User: The target is methylated-DNA--[protein]-cysteine S-methyltransferase: MQITDFERKVYAACSKIRKGRVSTYVEIARAIGNPNASRAVGNALNKNPFRKVPCHRVVCSDGRIGGFAHGPKRKRIILEKEGVGTEKGRIRDFGRAFQPLR

The starting binder is an 88-residue minibinder: NNMSLKEVKKEQRKQIEERIKKYGLPPIDIDLVIKIFFRVLKRYGVKKSAKKLISIFMDAAMLVAIKKKDIKNESQLEELLENVILDD

The predicted pose of the binder on its target:
């Protein structure tokens, strides 16, 4: 099952997000040159077959943790283990956790 | 860690090539990835089982293939491998 060039770009951009940081679906879409494709970014991350592409570090631009292939509770647990605080389904101190992508 | 460089190249190269083809990813310089992977292990004194190291290596190789167009030199490849190895 081959991945598309769009999906590869999403995974490459996602891989830049460091442990202890988060980025957003919108920021990945912008960074790969497809700023209106944030929904398609989410779909690509949900299908991610690569363990070292940290799709759990991608959240909503409004600070909500959002969905995850293994459920939002597991996403929250992993984020907190990495040092990203969360509260009631949102990133605590989103501005400090946010990592822009170039 | 009883796994030799020659054994890693022989067994894992085939699996990497199969996965690269499966996902339609560009081929990578597997010999260089192995060389730098073991350099990083030695530098940081990494102590993990052979099974765990094979798993980390396979994941690292896939990430190198995904990011091939972004990796401009050996220093950037080394940084990528450090992040994969030390974050595990």

Where do they meet?

Model: The site includes the target's N-terminus, its helix around R8, Y11 and A12, and a loop spanning P49 to V53. The binder approaches mainly through helix 3 and the end of helix 1. All structures and binding outcomes here are computed, not measured. Each candidate makes one change to the template, the best binder so far.

User: What's the likely effect of K21E?

Model: Likely no real change in binding. Lysine and glutamate at this helix 1 position both only graze the target's Q2, so reversing the charge probably has little to disturb.

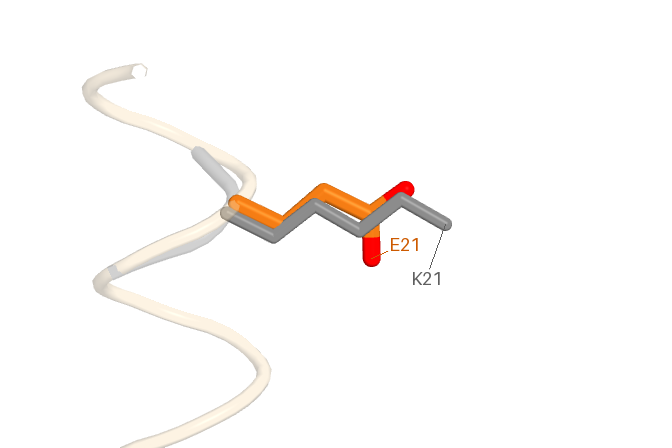
K21E, with no target residue near enough to draw; close-ups show old side chains in gray, new ones in orange and target residues in blue. Dashes in these pictures mark polar contacts in a single prediction; some don't hold up in repeat predictions, and the text doesn't count them.

User: What consequence does I66T have for binding?

Model: Predicted binding becomes far weaker. I66, in helix 3, nestles against the target's Y11, A12 and F50, with a backbone hydrogen bond to R8. With threonine, no reliable bound arrangement emerges. A smaller, polar side chain probably serves this hydrophobic patch poorly.

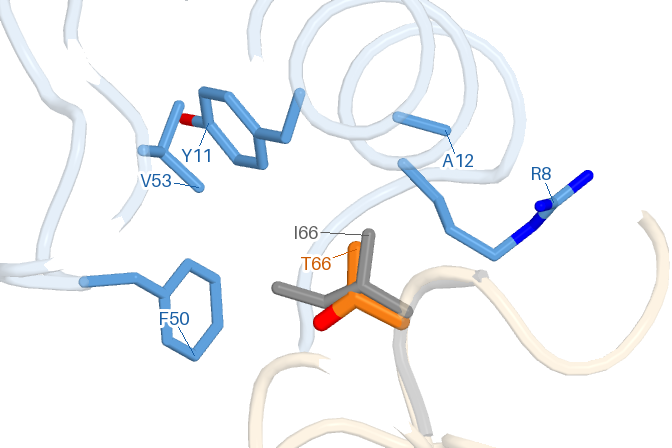
I66T laid onto the template's pose, with target R8, Y11, A12, F50 and V53.

User: How would you rate A50P?

Model: Neutral, most likely. Proline can disrupt a helix, but neither residue keeps a target contact from this spot in helix 3.

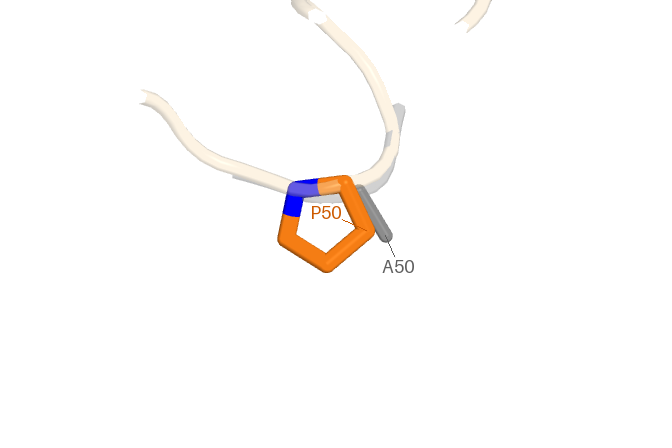
A50P, with no target residue near enough to draw.

User: Does I66Y reduce affinity?

Model: Yes, predicted affinity drops sharply. Isoleucine's fit against the target's Y11, A12 and F50 gives way to an uncertain placement of the binder. Since threonine also fares badly, the patch may favor isoleucine's particular shape and nonpolar character.

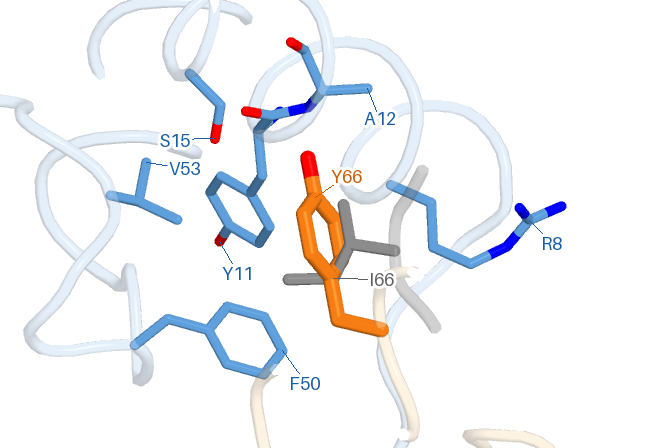
I66Y, with target R8, Y11, A12, S15, F50 and V53.

User: After D59N, does binding go down?

Model: Yes, it is predicted to go down. Asparagine still rests against the target's R51 and K52 from helix 3, but lacks aspartate's salt bridge to R51. Negative charge probably matters beside these basic residues. The backbone hydrogen bond between binder K22 and target Q2 also disappears.

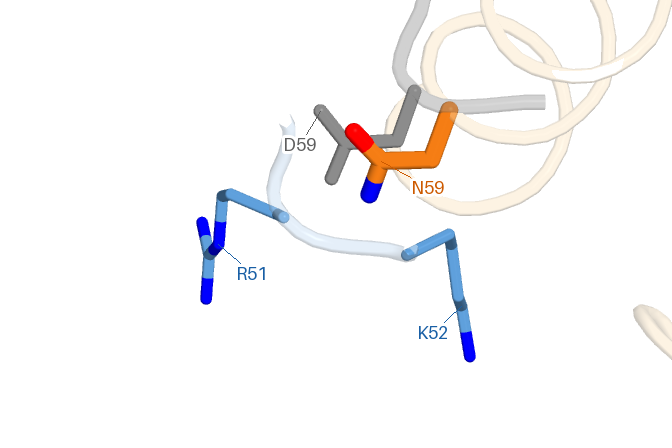
D59N, with target R51 and K52.

User: What is R13K likely to do?

Model: Probably very little to binding. This helix 1 position stays positive and has no lasting target contact either way. Binder K22 again loses its bond to target Q2, which suggests that bond is dispensable.

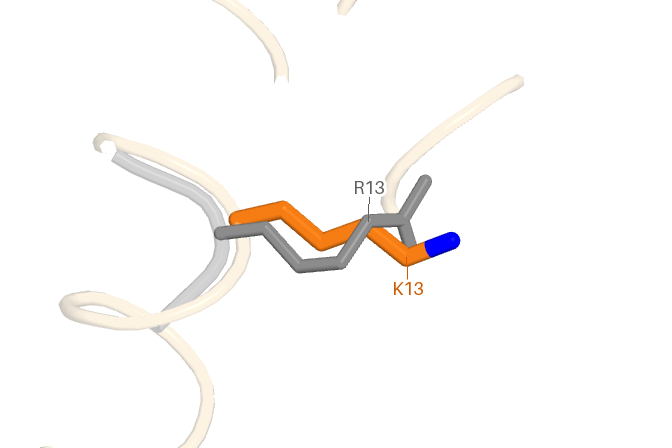
R13K, with no target residue near enough to draw.

User: What does E79D mean for binding?

Model: Computed binding is essentially unchanged. The shorter aspartate in helix 4 gives up glutamate's salt bridge to the target's R18, and binder K22's bond to target Q2 goes too. This salt bridge seems to matter less than the one to R51.

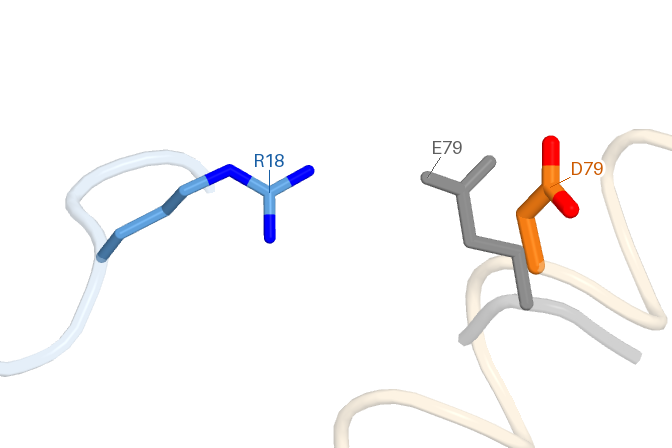
E79D, with target R18.

User: How does Y23H rate?

Model: Harmful, most likely. Like tyrosine, histidine at this helix 1 position lies against the target's P49 and F50 and forms a backbone hydrogen bond with I3. It even adds a hydrogen bond to the backbone of target M1. The contacts alone don't explain the loss, though a smaller, more polar ring may cover P49 and F50 less well.

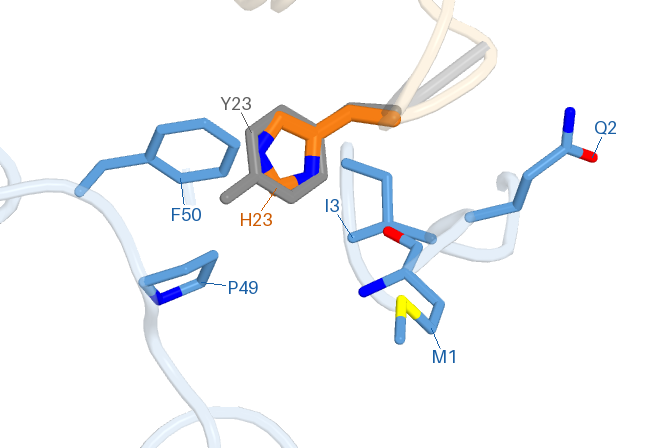
Y23H, with target M1, Q2, I3, P49 and F50.

User: Does D70Y lower affinity?

Model: Yes, modelled affinity decreases. Aspartate in helix 3 only brushes the target's A12, whereas tyrosine settles against it. That extra contact doesn't account for the outcome, but losing a negative charge near a basic target surface might.

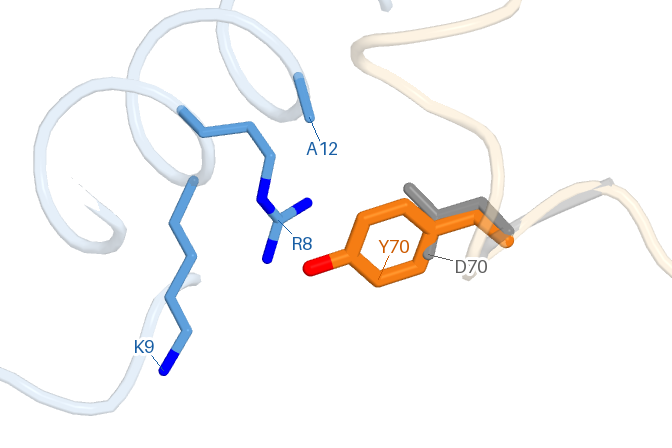
D70Y, with target R8, K9 and A12.

User: With K69Y, does binding fall?

Model: No, it is predicted to rise. Lysine in helix 3 puts a positive charge close to the target's R8. Tyrosine lies against that arginine instead, plausibly replacing repulsion with a favorable aromatic contact. Binder P26 also meets R8, while binder K22 loses its bond to target Q2. This candidate becomes the template.

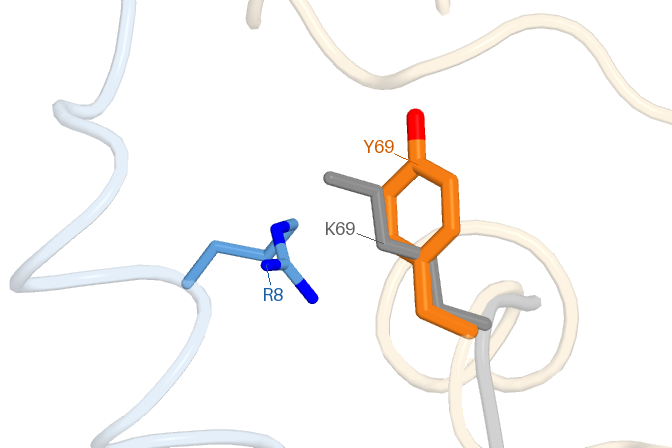
K69Y, with target R8.

User: What's the likely effect of K67M?

Model: Likely a gain in binding. Lysine in helix 3 touches the target's A12 and hydrogen-bonds to S15. Methionine gives up that bond but lies along A12, S15 and K16. Binder D70 now contacts target K16 and forms a salt bridge with it, while binder P26 leaves target R8. A neutral, flexible chain probably suits K16 better than another positive charge. The template now carries K69Y and K67M.

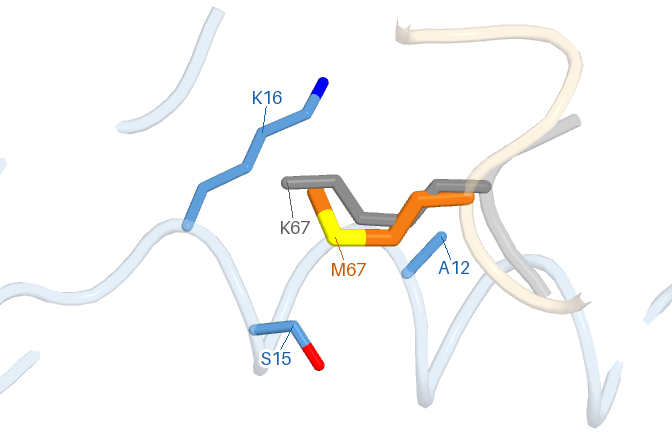
K67M, with target A12, S15 and K16.

User: What consequence does Q15L have?

Model: Practically none is predicted for binding. Neither glutamine nor leucine at this position in the binder's helix 1 holds a contact with the target.

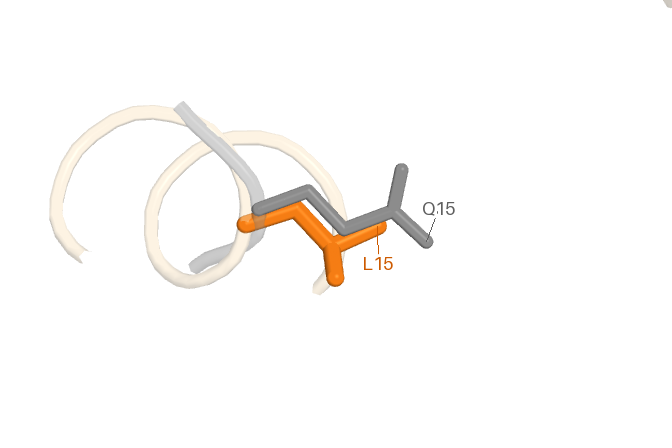
Q15L, with no target residue near enough to draw.

User: Rate Y69I as a change to the binder.

Model: Detrimental to binding, most likely. Isoleucine loses tyrosine's contact with the target's R8, and a new contact between binder L63 and target K52 doesn't compensate. Both side chains are uncharged, so tyrosine's benefit seems to involve its ring reaching the arginine, beyond just removing lysine's charge.

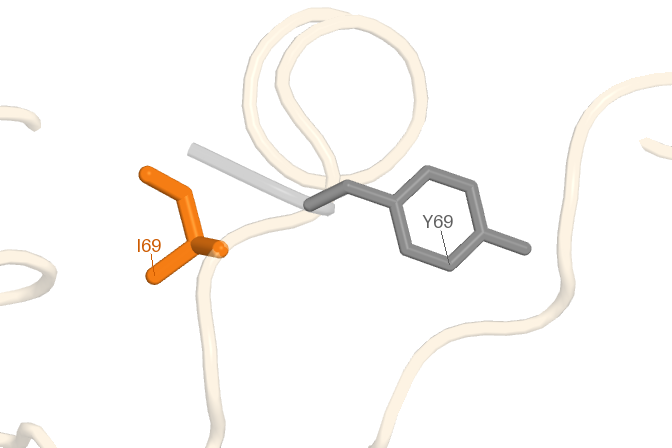
Y69I, with the template laid onto the new pose and no target residue near enough to draw.

User: Does K22L reduce affinity?

Model: No, predicted affinity holds steady. Lysine and leucine in helix 1 both just skim the target's M1 and Q2, so the added hydrophobicity probably finds little to bury.

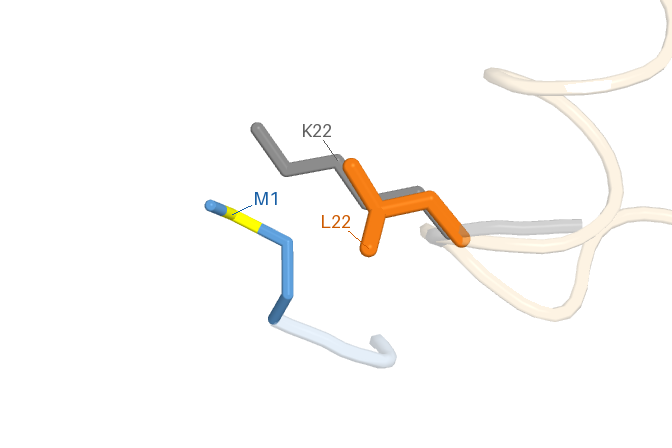
K22L, with target M1.

User: After I66W, does binding weaken?

Model: Yes, it is expected to weaken. Tryptophan keeps isoleucine's contacts with the target's R8, Y11, A12 and F50, reaches K52 and V53, and hydrogen-bonds to S15. More contact isn't necessarily a better fit, and the bulky ring may crowd the patch. The loss is milder than with threonine or tyrosine, but the template differs, so the comparison is indirect.

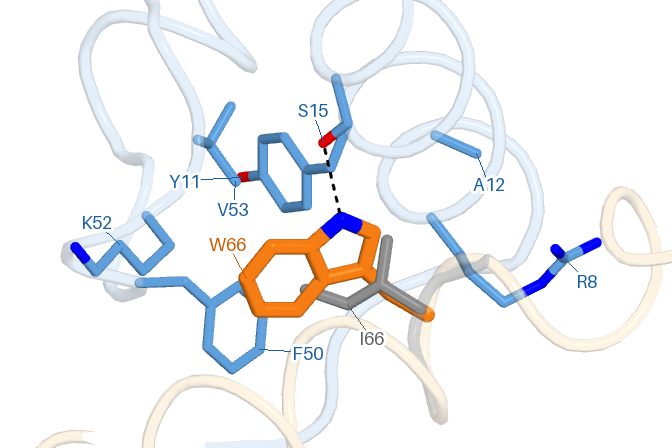
I66W, with target R8, Y11, A12, S15, F50, K52 and V53.

User: What is P27E likely to do?

Model: Likely nothing appreciable to binding. Glutamate adds charge and flexibility to the loop after helix 1, but like proline it finds no stable partner on the target.

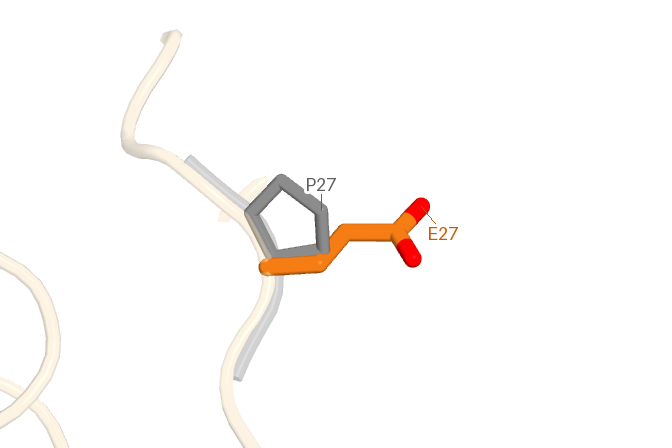
P27E, with no target residue near enough to draw.

User: Which design is best overall?

Model: The template with K69Y and K67M, which has a confidently modelled interface and far better predicted binding than the start: NNMSLKEVKKEQRKQIEERIKKYGLPPIDIDLVIKIFFRVLKRYGVKKSAKKLISIFMDAAMLVAIMKYDIKNESQLEELLENVILDD

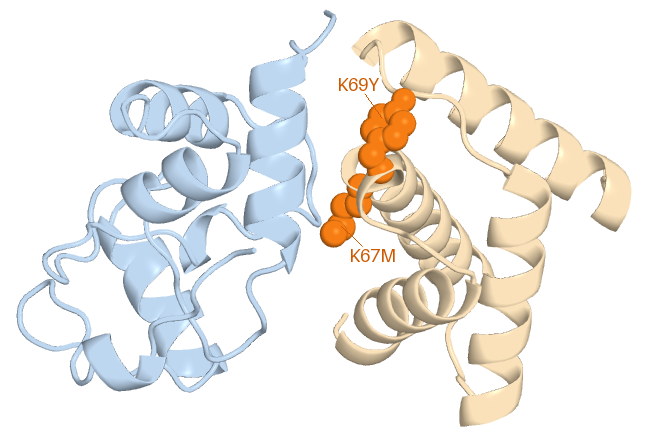
The final complex, with the target in pale blue, the binder in pale orange and side chains that differ from the start as orange spheres.

User: What does this target want from a binder?

Model: The predictions favor a hydrophobic center, with binder I66 against the target's Y11, A12 and F50, and binder Y23 over P49 and F50. Around it, they favor side chains suited to the target's basic residues: a negative D59 for R51, an aromatic Y69 for R8, and a neutral M67 and acidic D70 for K16.

Other contacts remain untested: binder L25 with target I3, R8 and F50, S55 with target R51, V84 with target K52, and D87 with target K19. The changes tried at binder positions 13, 15, 21, 22, 27, 50 and 79 make little predicted difference.

The predictions argue against lysine at binder position 67 or 69, isoleucine at 69, histidine at 23, removing the charge at 59 or 70, and replacing I66 with a small polar or bulky aromatic residue, even one that touches more of the target.